Researcher: The target is a DUF1878 domain-containing protein from Bacillus, possibly just one domain of it, and the binder is a nanobody.

Target sequence: MENMELEDRLALIEFRQQLLFENTEFSRFLFETKVTKEQLDRIFDLMDALSEEIREEKLITHSSYEQQIYEIVPAKRGNYHFAESISRILHEGRRWPEVFEHVYGSMEKFKSYLNKK

Starting nanobody: EVQLVESGGGLVQPGGSLRLSCTASGMLKGIISMGWYRQAPGNQRELAATISRGGTTNYADSVKGRFTISRDKNTVYLQMNSLKPEDTAVYYCHLEKFRLFEGDIEYWGQGTQVTVSS

Structure prediction before any mutation:
């Protein structure tokens, strides 16, 4: 097992403490799934990129979205609920709402949820 | 961190048109929306128009049909047609950015004067 430098370990602990203090659905999700700050930054970069592709009318399938999430968080590879939850929780907070709507909005299990918006 | 630079204001006769632009620079990841608020002397600052990162627009009732907001990357434009004396105000570029901790953050431009006068 490789040792982390002390500063990296302290930064990780501080980030996880901030998640606990913030205590939103999203911050608890990140804490429980053990997403690191570096992974989260990459997830946000992905959300920005996907939003721009959607504005350019490109098709993004749920499998393509999910695979890109797995590349960022390899420990969650194959866990489609993890990938769905990221976009859904962000949608509920009005953050990149077009991503969840585009990727999952045509699925039957989500149509009732989205139509009430 | 984030800077907003507006241009395009000025003096115009009723019925005239102006086009405002605002360019954002700096640390721009996580933008929720960009847009324009306006403030006439003695009044509260009020929304004129916003556009989300995904392209969803929102307009104040008082400007619907006359103003059009659009976005090209980090530049937002407000096309103002059929201008009325009531549109006279300082127009402020506004940017809202997602922040995981401590709430979302807003940035404001310095403002540009629009005067509609006969």
């Amino acid at each position: 097992m490789e040792n982390m430098e002390l500063e990296d370990r302290l930064a990780l602990i501080e980030f996880r403490q901030q998640l606990l203090f913030e205590n939103t659905e999203f911050s608890r999700f990140l804490f429980e799934t053990k997403v690191t700050k570096e992974q989260l930054d990459r997830i946000f970069d992905l959300m920005d990129a996907l939003s721009e592709e959607i504005r350019e009318e490109k098709l993004i399938t749920h499998s393509s979205y999910e695979q890109q999430i797995y590349e960022i968080v390899p420990a969650k590879r194959g866990n489609y609920h993890f990938a769905e939850s990221i976009s859904r929780i962000l949608h509920e907070g009005r953050r990149w709402p077009e991503v969840f709507e585009h990727v999952y909005g045509s699925m039957e299990k989500f149509k009732s949820y989205l139509n009430k918006k | 961190e984030v800077q907003l630079v507006e241009s395009g204001g000025g003096l115009v006769q009723p019925g005239g048109s102006l086009r405002l632009s605002c360019t954002a620079s700096g640390m721009l990841k996580g933008i929720i929306s960009m847009g324009w608020y306006r403030q006439a002397p003695g009044n509260q600052r009020e929304l004129a128009a916003t556009i989300s990162r995904g392209g969803t627009t929102n307009y104040a009732d008082s400007v619907k049909g006359r103003f059009t907001i659009s976005r090209d990357k980090n530049t937002v434009y407000l096309q103002m047609n059929s201008l009325k004396p009531e549109d006279t105000a300082v127009y402020y570029c506004h940017l809202e950015k997602f922040r995981l901790f401590e709430g979302d953050i807003e940035y404001w431009g310095q403002g540009t004067q629009v005067t509609v006068s006969s």

What is the site like?

Modeller: It is mostly helical. The target offers hydrophobic residues such as Phe15, Phe26, Leu30 and Phe44, acidic ones such as Asp45, Asp48 and Glu52, and a loop carrying Arg95 and Trp96. Numbering is sequential along each chain, without an antibody scheme. All structures and binding effects here are computed rather than measured.

Researcher: How would you describe the impact of Phe98Leu on binding?

Modeller: Strongly negative, in the prediction. The binder's Phe98, in CDR3, rests against the target's Phe44, Arg95 and Trp96. Leucine yields no reliable pose, which suggests that this aromatic patch needs a broad, flat ring as well as hydrophobicity.

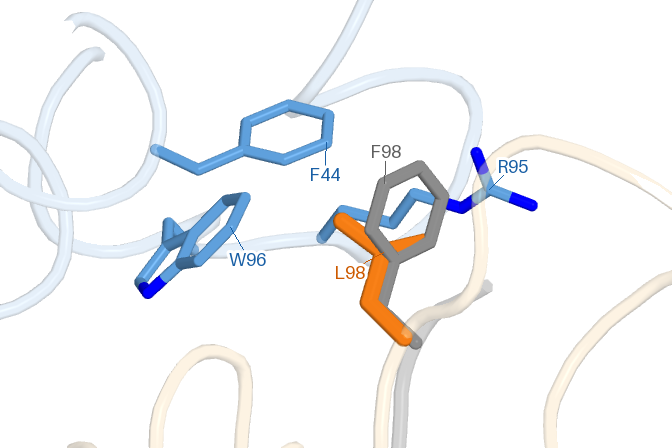
Phe98Leu beside the target's Phe44, Arg95 and Trp96, with the old side chain gray, the new one orange and target residues blue. Here and below, any dashes link polar atoms that lie close in one sampled model; the description keeps to bonds found in a majority of the models.

Researcher: Does Gly54Arg leave binding unchanged?

Modeller: No, predicted binding drops sharply. Gly54, in CDR2, only grazes the target's Ser51 and Glu98. Arginine might seem a good partner for that glutamate, but the complex becomes uncertain, perhaps because so long a side chain has no room.

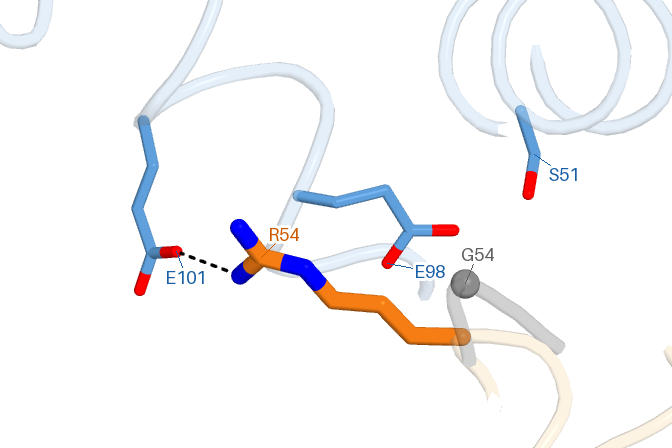
Gly54Arg with the target's Ser51, Glu98 and Glu101.

Researcher: Give a verdict on Arg53Phe: tighter, looser, or the same?

Modeller: Looser, as modelled. Arg53, in CDR2, lies against the target's Asp48 and Ser51 and forms a salt bridge with Asp48. Phenylalanine cannot pair with that charge, which probably explains why it finds no dependable placement.

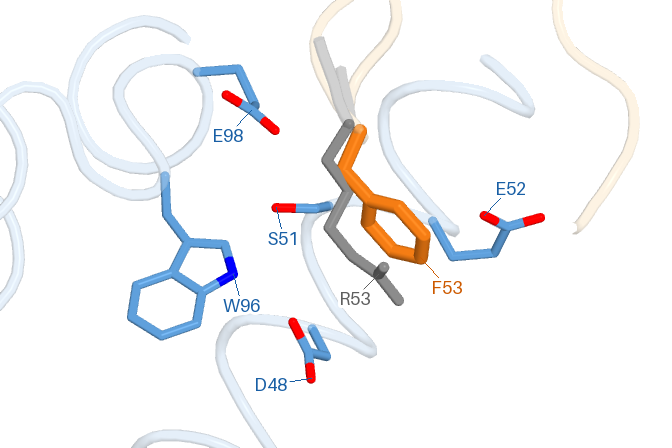
Arg53Phe with the target's Asp48, Ser51 and Glu52.

Researcher: Does Leu100Arg weaken or strengthen the association with the target?

Modeller: It is predicted to weaken it greatly. Leu100, in CDR3, nestles among the target's Phe15, Phe26, Leu30 and Leu40. Burying a charge in such oily surroundings is likely to be costly, and no convincing pose emerges.

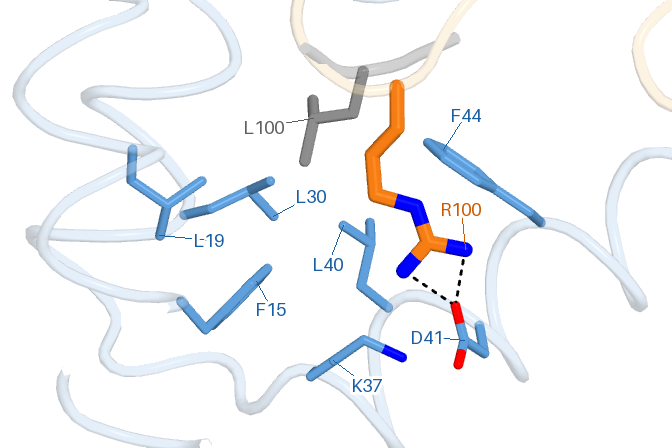
Leu100Arg among target residues including Phe15, Leu30 and Leu40.

Researcher: Is Glu102Arg a stronger binder than the best design so far, or a weaker one?

Modeller: A weaker one, by the computation. Glu102, in CDR3, merely brushes the target's Glu22, so reversing its charge could look helpful. Yet the arginine variant has no trustworthy pose, and the contacts do not explain the loss.

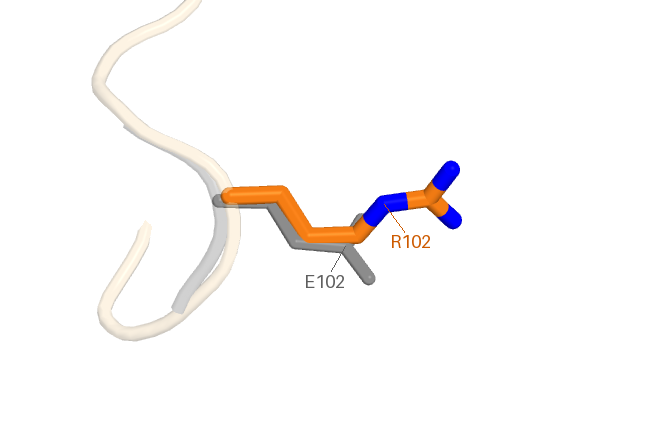
Glu102Arg, with no target residue close enough to be drawn.

Researcher: Does Lys29Pro give better affinity than the best design so far?

Modeller: No, poorer predicted affinity. Lys29, in CDR1, makes a salt bridge with the target's Asp45. Proline removes the charge and restricts the backbone, and either change could account for the uncertain pose.

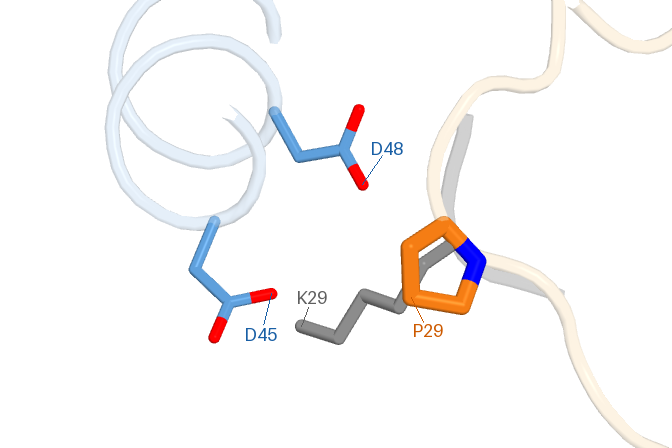
Lys29Pro with the target's Asp45 and Asp48.

Researcher: What impact does Arg53Tyr have?

Modeller: A negative one, most likely, as the predicted complex is no longer well defined. Tyrosine adds a hydrogen-bonding hydroxyl to the ring, but that apparently cannot replace arginine's salt bridge to the target's Asp48.

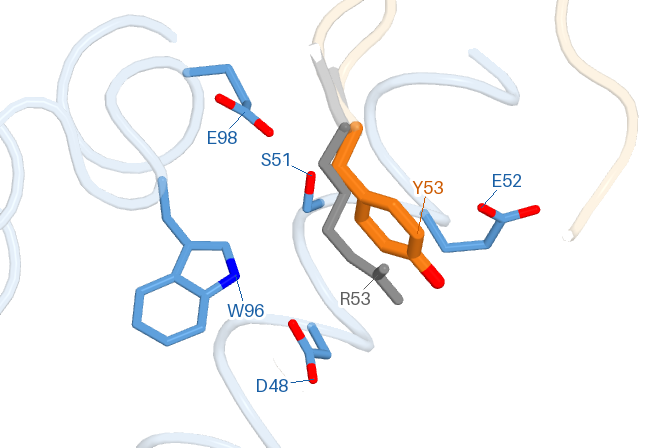
Arg53Tyr with the target's Asp48, Ser51 and Glu52.

Researcher: Does binding stay the same with Leu100Gly?

Modeller: No, computed binding falls a long way, with no settled pose. Glycine leaves nothing to fill the space by the target's Phe15, Phe26, Leu30 and Leu40. Taken with the arginine result, this suggests the position needs nonpolar bulk.

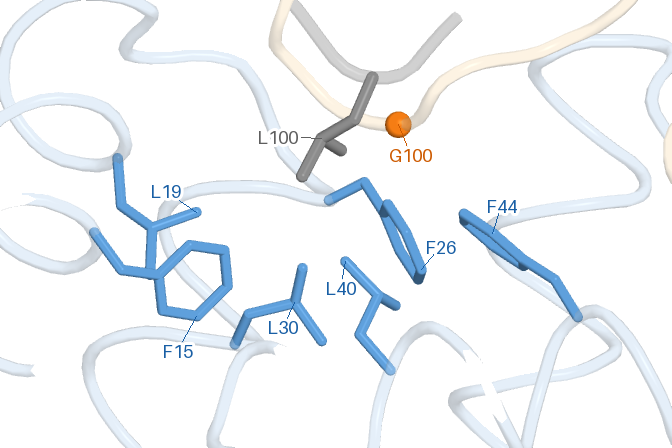
Leu100Gly with the target's Phe15, Phe26, Leu30 and Leu40.

Researcher: Is Phe101Val tighter, looser, or the same?

Modeller: Much looser, in the model. Phe101, in CDR3, spreads over the target's Phe15, Gln18, Leu19 and Glu22. Valine is hydrophobic too, but probably too short to cover that stretch of helix, and the variant cannot be placed reliably.

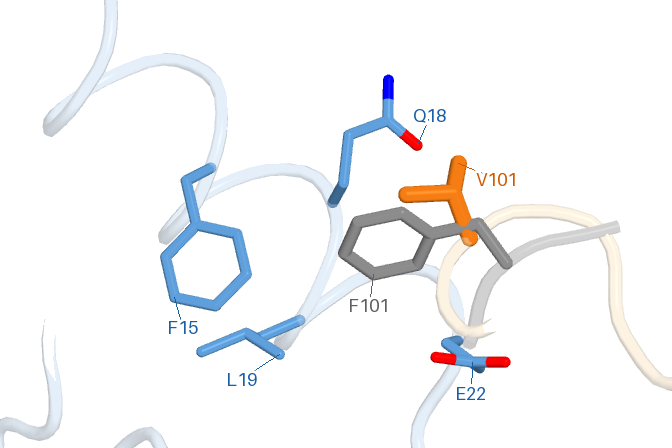
Phe101Val with the target's Phe15, Gln18, Leu19 and Glu22.

Researcher: Does Gly54Ala weaken or strengthen the association?

Modeller: It strengthens the predicted association. Where glycine hardly reaches the target's Ser51 and Glu98, alanine sits against Glu98. Its methyl group seems to fill a gap too small for arginine, and may also steady the loop. This becomes the best design so far, and Ala54 is carried forward.

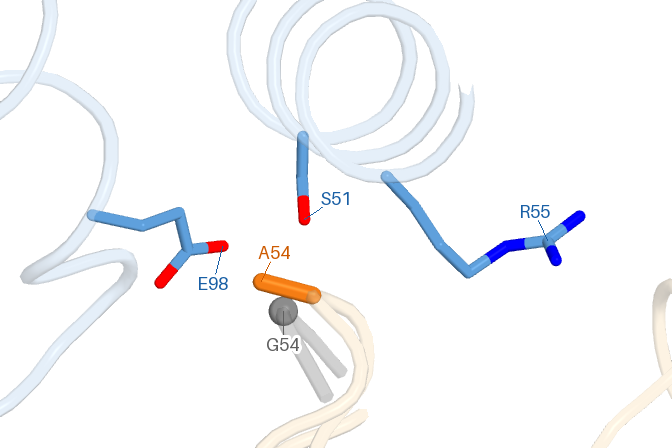
Gly54Ala with the target's Ser51, Arg55 and Glu98.

Researcher: Which describes Ala54Tyr better, a stronger binder or a weaker one?

Modeller: A far weaker one is expected. Alanine's contact with the target's Glu98 gives way to an unresolved pose. Tyrosine and arginine differ in chemistry but are both large, so crowding is the likeliest shared cause.

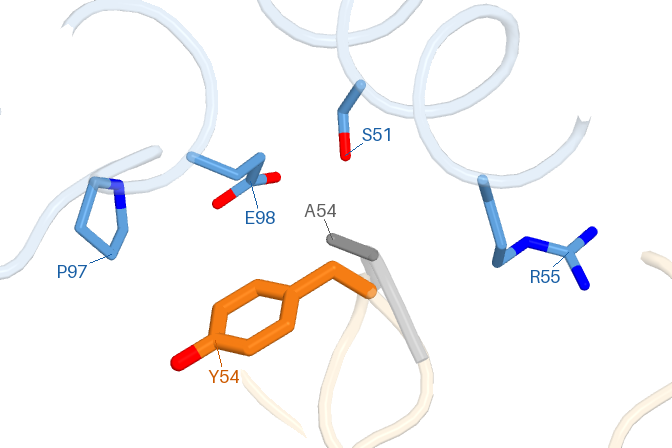
Ala54Tyr with the target's Ser51, Arg55, Pro97 and Glu98.

Researcher: Does Gly55Asp improve on the affinity of the best design so far?

Modeller: No, predicted affinity is about equal. The binder's Gly55, in CDR2, has no consistent contact, whereas aspartate leans on the target's Arg55 and forms a salt bridge with it. The cost of shedding water or losing glycine's flexibility may cancel that gain. The mutation is not kept.

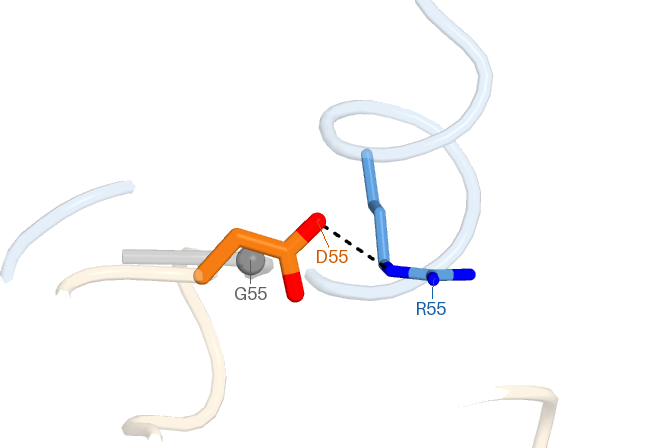
Gly55Asp with the target's Arg55.

Researcher: How would you describe the effect of Arg53Ile?

Modeller: Very negative, according to the prediction. With Ala54 in place, Arg53 still lies on the target's Asp48 and Ser51, and its salt bridges reach Glu52 as well as Asp48. Isoleucine offers these acids no partner, a plausible reason why the pose becomes doubtful.

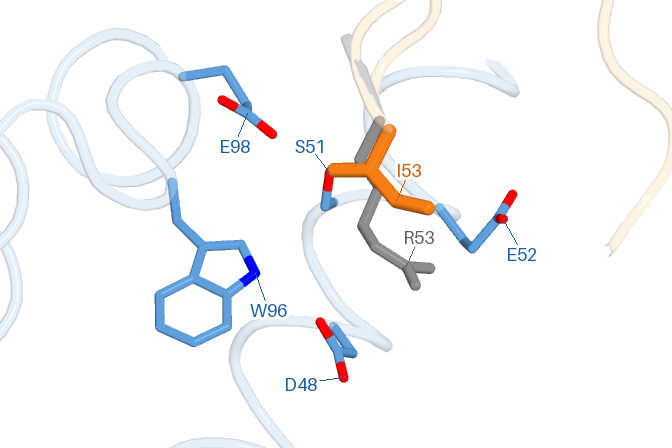
Arg53Ile with the target's Asp48, Ser51 and Glu52.

Researcher: Is binding unchanged by Gly30Pro?

Modeller: No, modelled binding declines steeply. Gly30, in CDR1, hydrogen-bonds through its backbone to the target's Asp48. Proline lacks a backbone amide hydrogen and may bend the loop out of position, and no credible complex results.

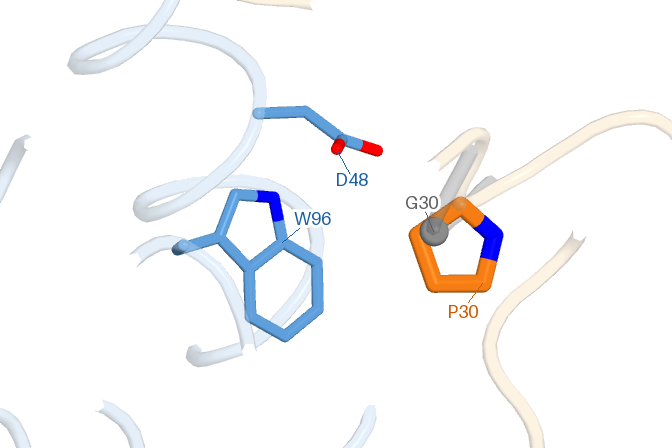
Gly30Pro with the target's Asp48 and Trp96.

Researcher: What is the verdict on Arg53His: tighter, looser, or the same?

Modeller: Far looser is the prediction, with no firm pose. Histidine is shorter than arginine and mostly uncharged at neutral pH, so it probably cannot maintain the salt bridges to the target's Asp48 and Glu52. Every replacement tried here gives up a dependable positive charge.

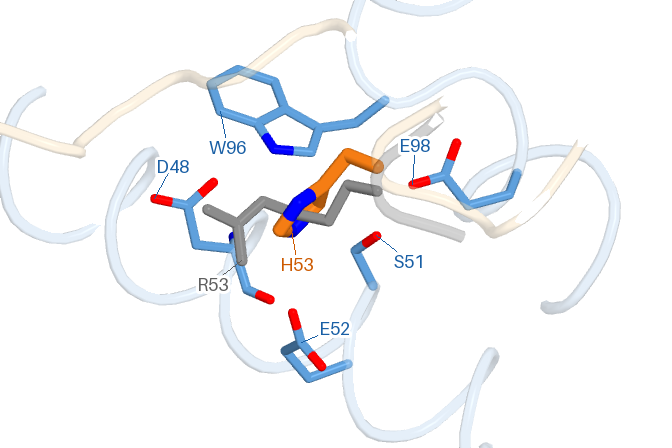
Arg53His laid onto the earlier design's pose, with the target's Asp48, Ser51 and Glu52.

Researcher: Does Phe98Lys make the association weaker or stronger?

Modeller: Much weaker, as computed, and the binder's placement is unclear. Lysine removes the ring that meets the target's Phe44, Arg95 and Trp96, and may bring a positive charge near Arg95. Since neutral leucine also fares badly, the missing ring is the simplest explanation.

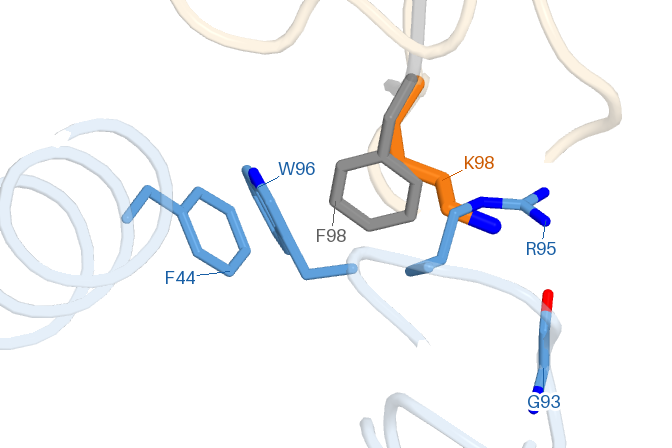
Phe98Lys laid onto the earlier design's pose, with the target's Phe44, Arg95 and Trp96.

Researcher: Does Gly30Arg bind more strongly or more weakly than the best design so far?

Modeller: Far more strongly, in the prediction. The binder's Arg30 keeps glycine's backbone hydrogen bond to the target's Asp48. It adds a salt bridge with Asp45, a hydrogen bond to the backbone of Asp41, and packing against Phe44 and Trp96. Arginine seems to suit this mixed surface because its long chain can lie along aromatic rings while its charged tip reaches an acid. Unlike proline, it also retains the backbone amide hydrogen. The mutation is kept.

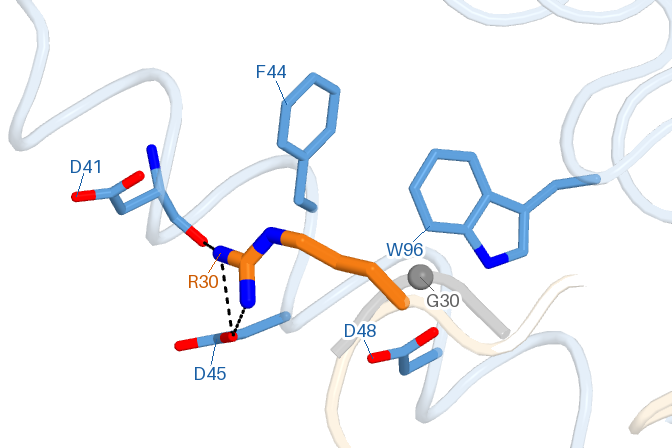
Gly30Arg with the target's Asp41, Phe44, Asp45, Asp48 and Trp96.

Researcher: Which design is best overall?

Modeller: The one combining Gly54Ala and Gly30Arg. It is predicted to bind far better than the starting nanobody, and its interface is modelled with confidence.

Final sequence: EVQLVESGGGLVQPGGSLRLSCTASGMLKRIISMGWYRQAPGNQRELAATISRAGTTNYADSVKGRFTISRDKNTVYLQMNSLKPEDTAVYYCHLEKFRLFEGDIEYWGQGTQVTVSS

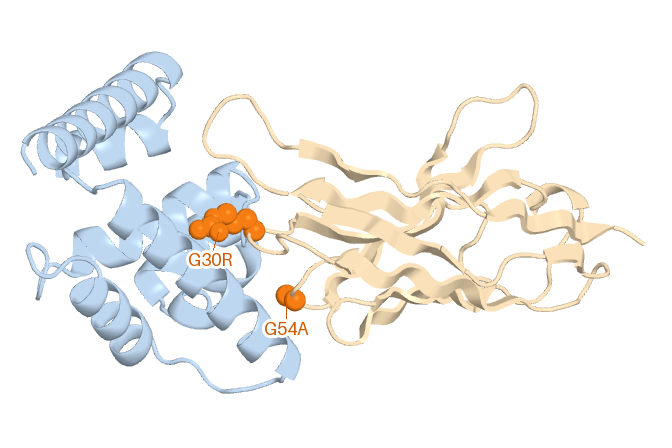
The whole final complex, with the target pale blue, the binder pale orange and the side chains that differ from the start as orange spheres.

Researcher: What does this target want from a binder?

Modeller: The predictions favor large hydrophobic side chains in CDR3. That means an aromatic ring at 98 against the target's Phe44, Arg95 and Trp96, another at 101 over its Phe15 and Leu19, and leucine at 100, which in the final design meets its Phe26 and Leu30.

They also favor positive charges facing the target's acidic helix: the binder's Lys29 and Arg30 toward Asp45, and its Arg53 toward Asp48 and Glu52. Position 54 prefers something small, with alanine the best of those tried.

Other modelled contacts remain untested by mutation. The binder's Ile32 rests on the target's Arg95, and its Asp104 forms a salt bridge with that residue. Its framework Arg71 pairs with the target's Glu52 and makes a backbone hydrogen bond to the target's Arg55, despite the like charges.

The predictions argue against shrinking or charging the hydrophobic CDR3 residues, removing the charge at 53, adding bulk at 54, or placing proline at 29 or 30. Extra charge is no general remedy, since arginine at 102 lowers predicted binding and a new salt bridge from 55 leaves it about the same. The added charge they do favor, at 30, comes with packing and hydrogen bonding.